Scientist: How does an antibody grip a patch where exposed aromatic and aliphatic side chains lie among acidic ones? It has to cover the greasy parts without stranding the charges. The target is a bacterial ATP-dependent zinc protease, possibly just one domain of it.

Target sequence: MGKGESVRPTVGWREWVSLPDIGIDRIKGKIDTGARTSALHAVDLHQYFDEGVLRIRFRVYPVQRDSTSHLTCDAEVIDERSVKISAGVAEVRPVIRTNLCLGASCWPIDLTLTDRASMGFRLLLGRRALQRRVLVDPSRSFLSLDPTS

Starting antibody Fv: VH: DVQLQESGPSLVKPSQTLSLTCSVTGDSITRGAWSWIRKFPGNRLEYMGYVLNPRLVYYNPSLKSRISITRDTSKNQYYLDLNSVTTEDTATYYCANAAHDYWGQGTLVTVSA VL: DIVLTQSPATLSVTPGNSVSLSCRASQSVINRLHWYQQKSHESPRLLIKAATTLESGIPSRFSGSGSGTDFTLSINSVETEDFGMYFCQQYEYFPFTFGGGTKLEIK

The predicted pose of the binder on its target:
């Protein structure tokens, strides 16, 4: 452990988290150390300018298997990433920066938005979001305090 | 105050690439997005696209693969390249910031043999 | 693409009178509509942003109203410097689109 580093909590391979800046009080996130960049399943992606700032409105279904409850979210678009989805095919995804709260800690992450509904989780947390923040125990789940409790 | 100035050729032959430069003073082109708009004979305006950063660009689908908008932050300039021009690309070309409260003077580009 | 229809195409007015210019969108653009003035040999000049907000430095005789699909630019007591072309532009949906313009000319 380097000088000045805080003790990193251990998390399971999945955790309940919140994304408070976009109004998501509770969502299940997969800890995906095989991915560099985090991803959020979002639909009805609509980019627009507000006073010269590029923003995106989108809808999220934070409860798994519930297509009737949704949140409308809005955030600044800070980047765009090309993500390979199959041989010779790439998806271009907008990127937002937003605070992730996991356990007792909150910090900013970069989060790609995708409307491809192939994930078993709405939220995947990649290495860039987690590095120097947590240790992962792949044998355990939901070690951190549920944000709604 | 922010000022924008277009520069480039006034005459381009069909099938060539039209290349224009927008020089910006009074603001950094790293702040926000920067647009190209053109006005055809007959007073029809067309939004061509914008650049926000090297990975975040938008092109009007009507121009598809013919258009490229790039920037050089060290020169505080951004650029329009329009490939394979025809006489129908004859227009006055404007650069503008994303809020459209600052525009260049415009430059007339004629495409003719 | 969102079509913006401006009417009338030409509006002849005696200086001192008031006028209204119409812009109708083919679907709702909420309030994301700009109004521009363009005089001969000049670049467009932003008059009204977000349908109703007067741009800094624009005379108060200009005003904008409307939302959704129907928008109006009003000029109270037209002055000789106001003659020229007027365009509306929506920025809710890509590609951004412009209306065909209204020419304001002296009667």
């Amino acid at each position: 452990m380097g000088k000045g580093e805080s003790v990193r909590p251990t998390v399971g391979w999945r955790e309940w988290v919140s994304l408070p800046d976009i109004g998501i009080d509770r969502i299940k996130g997969k800890i995906d150390t095989g991915a560099r960049t985090s991803a959020l399943h979002a639909v009805d992606l609509h980019q627009y300018f507000d006073e010269g700032v590029l923003r995106i409105r989108f809808r999220v279904y934070p409860v798994q298997r519930d297509s009737t409850s949704h949140l409308t979210c809005d955030a600044e678009v800070i980047d765009e990433r090309s993500v390979k989805i199959s041989a010779g095919v790439a998806e271009v995804r907008p990127v937002i920066r937003t605070n992730l709260c996991l356990g007792a800690s909150c910090w900013p992450i970069d989060l790609t938005l995708t409307d491809r509904a192939s994930m078993g989780f709405r939220l995947l947390l990649g290495r860039r979001a987690l590095q120097r923040r947590v240790l992962v125990d792949p044998s355990r789940s939901f070690l951190s305090l549920d944000p709604t409790s | 105050d922010v000022q924008l100035q277009e520069s480039g050729p006034s005459l381009v032959k069909p099938s060539q690439t039209l290349s224009l430069t927008c020089s910006v003073t009074g603001d950094s082109i790293t702040r926000g997005a920067w647009s190209w708009i053109r006005k055809f004979p007959g007073n029809r305006l067309e939004y061509m696209g914008y650049v926000l950063n090297p990975r975040l660009v938008y092109y009007n689908p009507s121009l598809k693969s013919r258009i490229s908008i790039t920037r050089d932050t060290s020169k505080n300039q951004y650029y329009l390249d329009l490939n394979s021009v025809t006489t129908e690309d004859t227009a006055t070309y404007y650069c503008a910031n994303a809020a459209h409260d600052y525009w260049g003077q415009g430059t007339l580009v004629t495409v003719s043999a | 693409d969102i079509v913006l229809t401006q009417s009338p195409a030409t509006l002849s007015v005696t200086p001192g009178n008031s006028v209204s210019l119409s812009c109708r969108a083919s679907q709702s653009v909420i309030n994301r509509l700009h109004w521009y003035q363009q005089k001969s040999h000049e670049s467009p000049r932003l008059l009204i942003k977000a349908a109703t907000t007067l741009e800094s430095g624009i005379p108060s005789r200009f005003s904008g109203s409307g939302s959704g699909t129907d928008f109006t630019l009003s000029i109270n007591s037209v002055e000789t410097e106001d003659f020229g072309m007027y365009f509306c532009q929506q920025y809710e949906y890509f590609p951004f689109t412009f209306g065909g313009g209204t020419k304001l000319e002296i009667k």

Colleague: The structures and outcomes we discuss all come from a structural model, so they are plausible predictions that no measurement has checked. H: and L: mark the antibody's heavy and light chains, and unprefixed residues are the target's. Numbering runs sequentially along each chain. The site is mostly strand, spanning His46 to Arg57 and Val77 to Glu80.

Scientist: Take H:leucine 52 to phenylalanine with H:alanine 99 to isoleucine. The leucine rests on Leu54, and the alanine grazes Gly52.

Colleague: That variant is predicted to bind more weakly than the starting design. It has no reliable pose, so crowding by either larger side chain is only a guess.

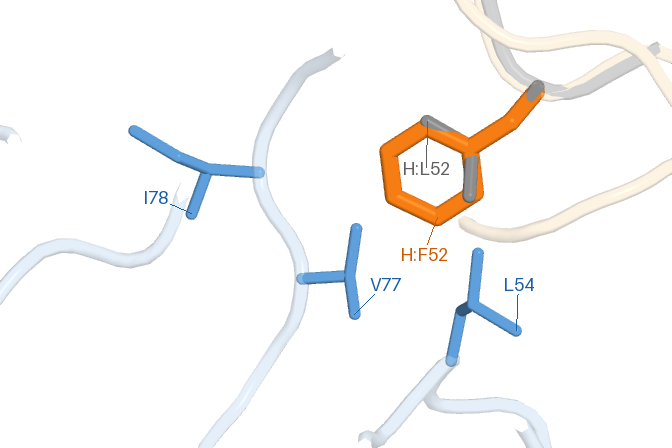
H:leucine 52 to phenylalanine near Leu54, Val77 and Ile78, with the old side chain gray, the new one orange and target residues blue. Each close-up shows one of several predicted models, with close polar atoms joined by dashes; the text counts only contacts that most of the models share.

Scientist: What about H:valine 57 to alanine? The valine only brushes Glu80.

Colleague: A predicted loss, with no dependable placement. So faint a contact doesn't explain it.

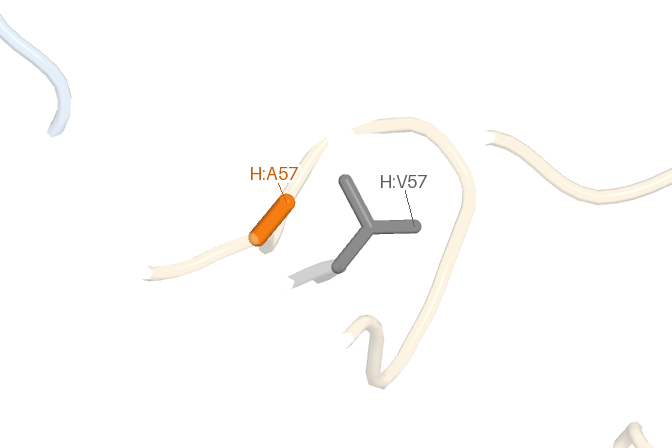
H:valine 57 to alanine, with no target residue near enough to draw.

Scientist: And H:alanine 99 to glycine, beside Gly52, with L:phenylalanine 94 to leucine, where the ring lies against Gln47 and Phe49?

Colleague: It is predicted to bind more weakly, and its pose is uncertain. Both edits remove packing surface, but I can't separate them.

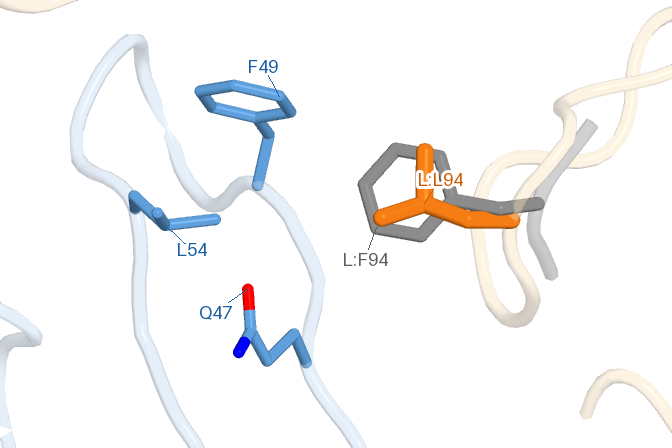
L:phenylalanine 94 to leucine, shown with Gln47, Phe49 and Leu54.

Scientist: Consider H:leucine 56 to tyrosine. That leucine sits against Leu54, Asp79 and Glu80.

Colleague: The result is a predicted loss. The model can't place this variant with confidence, so there are no contacts to explain it.

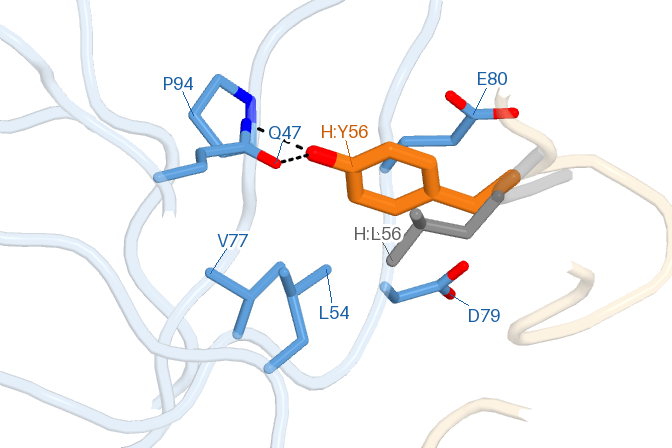
H:leucine 56 to tyrosine among Gln47, Leu54, Val77, Asp79, Glu80 and Pro94.

Scientist: How about H:tyrosine 50 to lysine with L:tyrosine 91 to phenylalanine? The heavy-chain ring presses on Phe49, which the light-chain ring scarcely reaches.

Colleague: The pair is predicted to bind more weakly, without a trustworthy pose. A charge against Phe49 could be costly, though neither edit is isolated. The starting design remains the current lead.

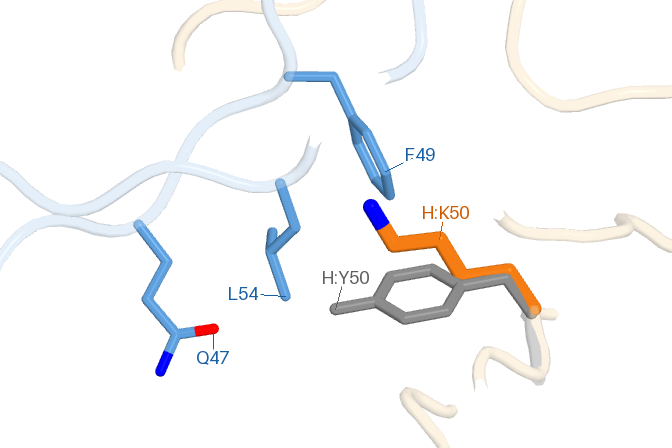
H:tyrosine 50 to lysine, overlaid on the earlier design's pose, with Gln47, Phe49 and Leu54.

Scientist: Then H:tyrosine 50 to phenylalanine, at that same Phe49 contact, with H:asparagine 53 to threonine. The asparagine just skims Ile78 and Asp79.

Colleague: A large predicted gain, and both edits enter the current lead. H:Phe50 covers Leu54 as well as Phe49, while H:Thr53 lies against Asp79 and hydrogen-bonds to it. Plausibly one hydroxyl leaves a greasy spot and another arrives beside a carboxylate, though this variant can't divide the credit.

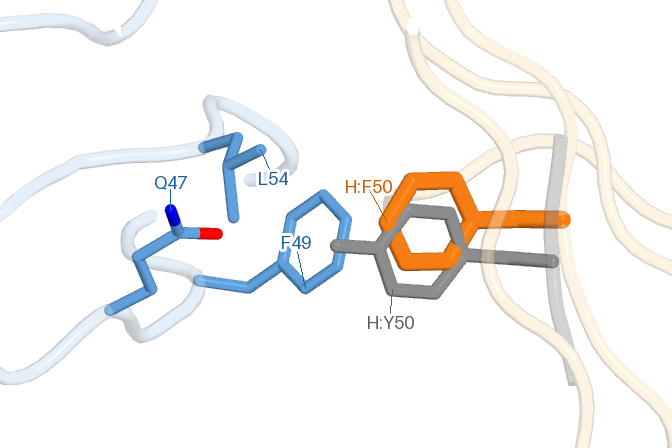
H:tyrosine 50 to phenylalanine beside Gln47, Phe49 and Leu54.

Scientist: What does L:tyrosine 91 to glutamate do? In the current lead, that tyrosine packs against Phe49.

Colleague: It is predicted to bind more tightly, so it carries forward. L:Glu91 still touches Phe49, and their backbones now share a hydrogen bond. L:Arg32 gains a salt bridge to Asp50, and L:Lys49 settles against Glu51, although H:Leu52 leaves Leu54 and L:Phe94 leaves Phe49. A backbone bond needs no carboxylate, so I suspect that shedding the ring lets the light chain seat differently.

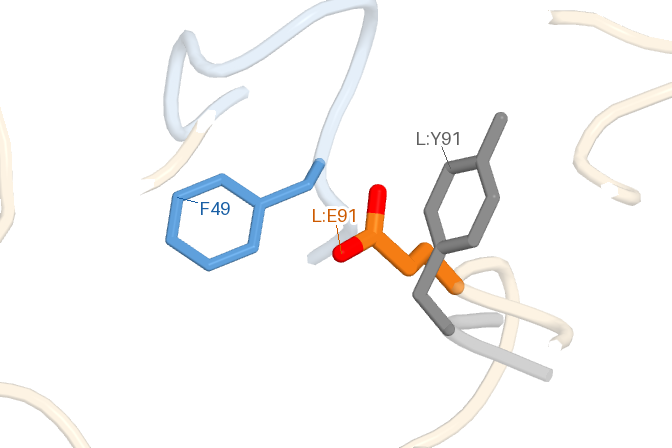
L:tyrosine 91 to glutamate next to Phe49.

Scientist: Suppose we take H:phenylalanine 50 to tyrosine, restoring the hydroxyl on the ring that covers Phe49 and Leu54.

Colleague: That is predicted to bind far more weakly. The ring keeps Phe49 but loses Leu54, H:Thr53 comes off Asp79, and the L:Glu91 backbone bond goes. This isolates the preference for phenylalanine, probably because a hydroxyl fits poorly here and disturbs its neighbors.

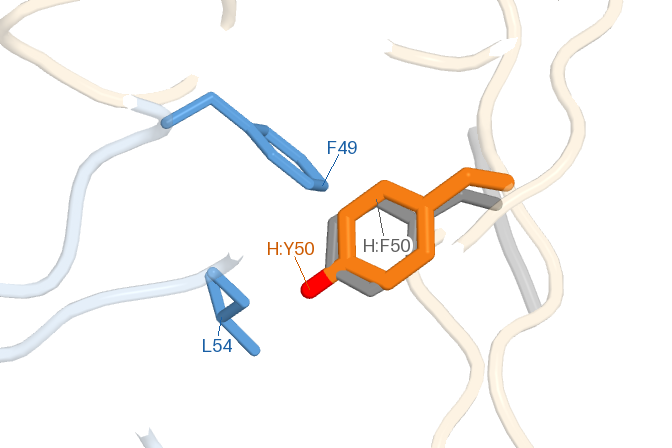
H:phenylalanine 50 to tyrosine with Phe49 and Leu54.

Scientist: What of H:leucine 56 to tyrosine together with H:alanine 98 to leucine? H:Leu56 contacts Leu54, Asp79 and Glu80, and H:Ala98 contacts Phe49 and Gly52.

Colleague: This gives a predicted gain, and both join the current lead. H:Tyr56 keeps the leucine's partners, adds Val77 and Gln47, and hydrogen-bonds to Gln47. H:Leu98 packs against Phe49 only. Elsewhere, H:Leu52 meets Ile78, H:Ala99 meets Gly52, and L:His34 meets Glu51. The same tyrosine was a predicted loss in the starting design, so it may depend on the intervening edits, or H:Leu98 may supply the benefit.

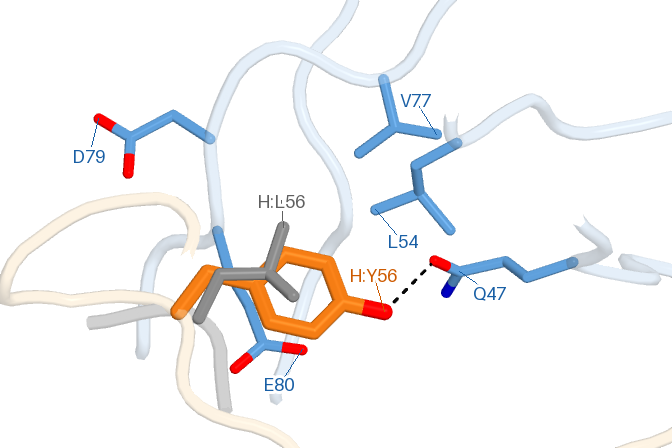
H:leucine 56 to tyrosine amid Gln47, Leu54, Val77, Asp79 and Glu80.

Scientist: And L:phenylalanine 94 to leucine by itself? The ring now rests on Gln47 and Tyr48.

Colleague: A large predicted loss. The leucine hardly reaches Gln47 and misses Tyr48, and L:His34 slips off Glu51. A broad, flat ring seems necessary to cover this stretch of strand.

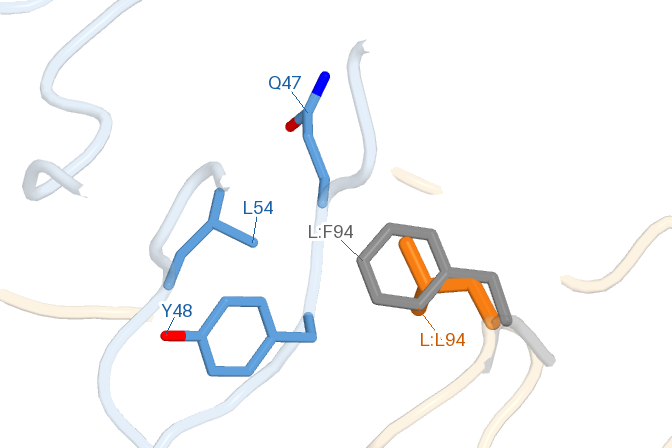
L:phenylalanine 94 to leucine near Gln47, Tyr48 and Leu54.

Scientist: Try H:tyrosine 56 to lysine with L:tyrosine 93 to threonine. H:Tyr56 spans Gln47, Leu54, Val77, Asp79 and Glu80, while L:Tyr93 leans on His46.

Colleague: The variant is predicted to bind much more weakly. Lysine keeps the Gln47 hydrogen bond but gives up packing on Gln47, Val77 and Asp79, and forms no salt bridge despite the nearby acids. L:Thr93 still touches His46, and L:Arg32 gains a hydrogen bond to Tyr48, but H:Arg55 stops packing against Asp79. Reduced coverage is a likely cause, though either edit could contribute.

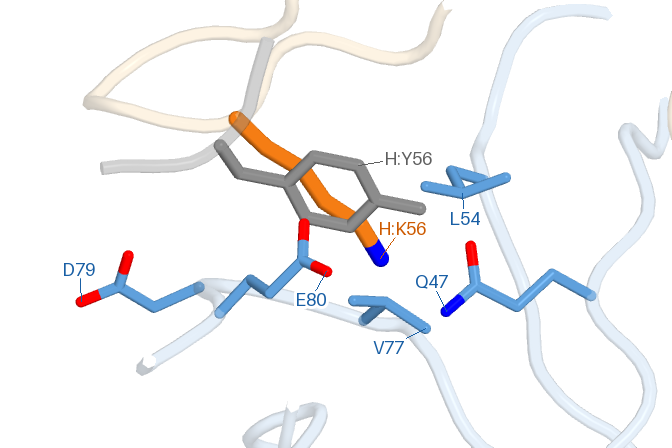
H:tyrosine 56 to lysine, with Gln47, Leu54, Val77, Asp79 and Glu80.

Scientist: What about H:tyrosine 56 to leucine, from those same contacts, with L:glutamate 91 to tyrosine? The glutamate now bonds to Gly52's backbone besides holding Phe49.

Colleague: Restoring those starting residues brings a large predicted loss and no credible pose. It may reflect the hydrogen bonds both positions supplied, but their shares are unknown.

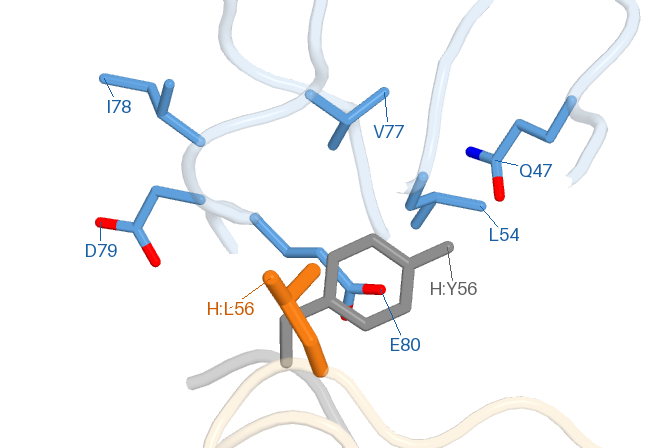
H:tyrosine 56 to leucine among Gln47, Leu54, Val77, Ile78, Asp79 and Glu80.

Scientist: Take H:alanine 99 to leucine, where the methyl sits on Gly52, with L:phenylalanine 94 to tyrosine, over Gln47 and Tyr48.

Colleague: Together they are predicted to bind far more weakly. H:Leu99 adds Val53, but H:Leu98 loses Phe49 and L:Glu91 loses its bond to Gly52. L:Tyr94 keeps only Gln47. The leucine may prop the interface open, or the hydroxyl may displace the ring.

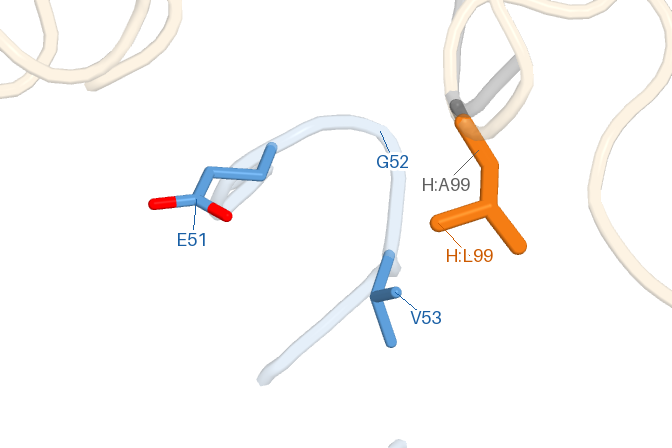
H:alanine 99 to leucine beside Glu51, Gly52 and Val53.

Scientist: And H:phenylalanine 50 to tyrosine with L:phenylalanine 96 to leucine? Both rings contact Phe49, and H:Phe50 also contacts Leu54.

Colleague: That comes out as a large predicted loss, although both replacements keep those partners. L:Glu91 gains a bond to Glu51's backbone but presses against the like-charged Asp50. H:Arg55 loses packing on Asp79, and H:Tyr56 on Gln47. Since Leu54 stays covered this time, the hydroxyl's cost may lie more in shifting its neighbors. The leucine's part is unresolved.

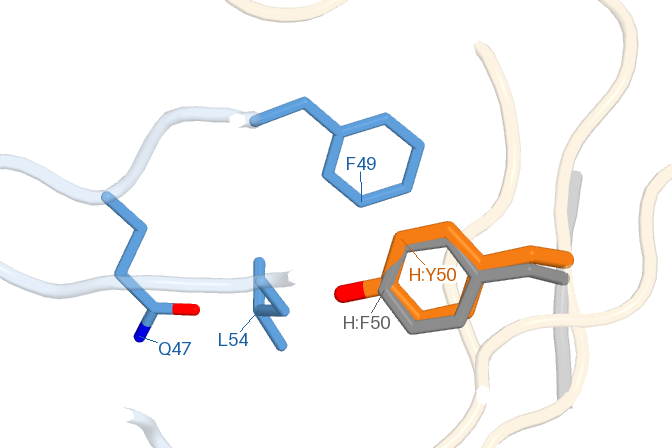
H:phenylalanine 50 to tyrosine near Gln47, Phe49 and Leu54.

Scientist: How about H:tyrosine 56 to histidine with L:histidine 34 to tyrosine? The first spans from Gln47 across to Glu80, and the second touches Glu51.

Colleague: It is predicted to bind more weakly. H:His56 keeps the Gln47 hydrogen bond but no longer packs on Gln47 or Val77, and H:Arg55 loses packing on Asp79. L:Tyr34 adds a bond to Glu51's backbone, H:Leu52 reaches Val77, and L:Phe94 regains Phe49. Those additions evidently don't compensate, perhaps because the smaller ring covers less, but neither edit is isolated.

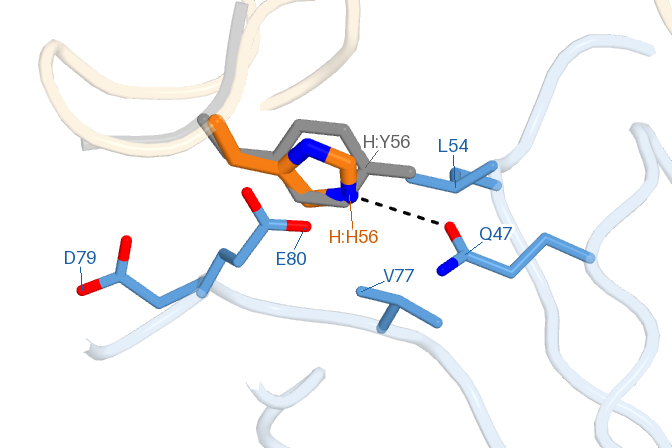
H:tyrosine 56 to histidine with Gln47, Leu54, Val77, Asp79 and Glu80.

Scientist: Consider H:threonine 53 to tryptophan with L:glutamate 92 to tyrosine. The threonine bonds to Asp79, and the glutamate hydrogen-bonds to His46 and forms a salt bridge with Arg57.

Colleague: A large predicted loss, with the pose left in doubt. Each edit puts a bulky ring in place of a well-matched polar group, so either could be responsible.

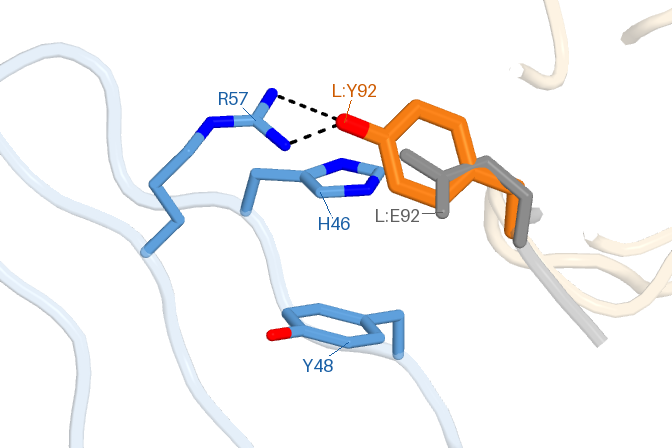
L:glutamate 92 to tyrosine beside His46, Tyr48 and Arg57.

Scientist: Which design comes out best overall?

Colleague: The current lead, carrying H:Phe50, H:Thr53, H:Tyr56, H:Leu98 and L:Glu91. It is predicted to bind far more tightly than the start, with a confidently modelled interface.

Final sequence: VH: DVQLQESGPSLVKPSQTLSLTCSVTGDSITRGAWSWIRKFPGNRLEYMGFVLTPRYVYYNPSLKSRISITRDTSKNQYYLDLNSVTTEDTATYYCANLAHDYWGQGTLVTVSA VL: DIVLTQSPATLSVTPGNSVSLSCRASQSVINRLHWYQQKSHESPRLLIKAATTLESGIPSRFSGSGSGTDFTLSINSVETEDFGMYFCQQEEYFPFTFGGGTKLEIK

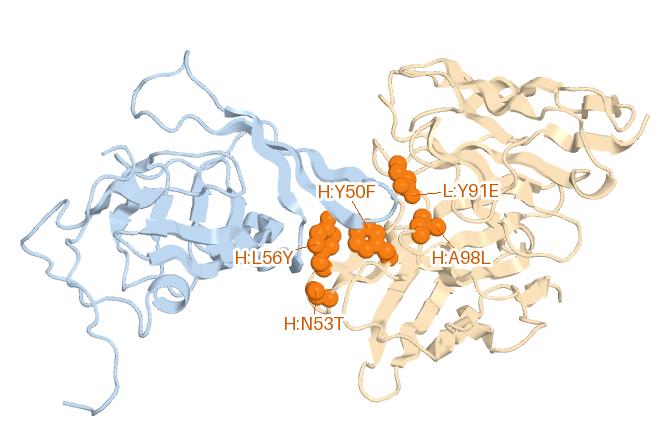
The whole final complex, with the target pale blue, the binder pale orange and the side chains that differ from the start as orange spheres.

Scientist: So what does this target want from a binder?

Colleague: The predictions favor a largely nonpolar enclosure for Phe49, built from H:Ala33, H:Phe50, H:Leu98 and L:Phe96, with L:Glu91 bonding to the target's backbone alongside. The clearest single-edit preferences are phenylalanine over tyrosine at H:50, phenylalanine over leucine at L:94, and glutamate over tyrosine at L:91. With those in place, tyrosine appears to suit H:56, spanning both stretches of the site, although the evidence comes from paired edits.

Around that core they favor matched polar partners: H:Thr53 and H:Arg55 for Asp79, L:Arg32 for Asp50, L:Lys49 for Glu51, and L:Glu92 for His46 and Arg57. They argue against a hydroxyl on the H:50 ring or leucine at L:94. More tentatively, they disfavor a charge at H:50, trimming H:Val57, replacing H:Ala99, and putting bulky rings at H:53 or L:92.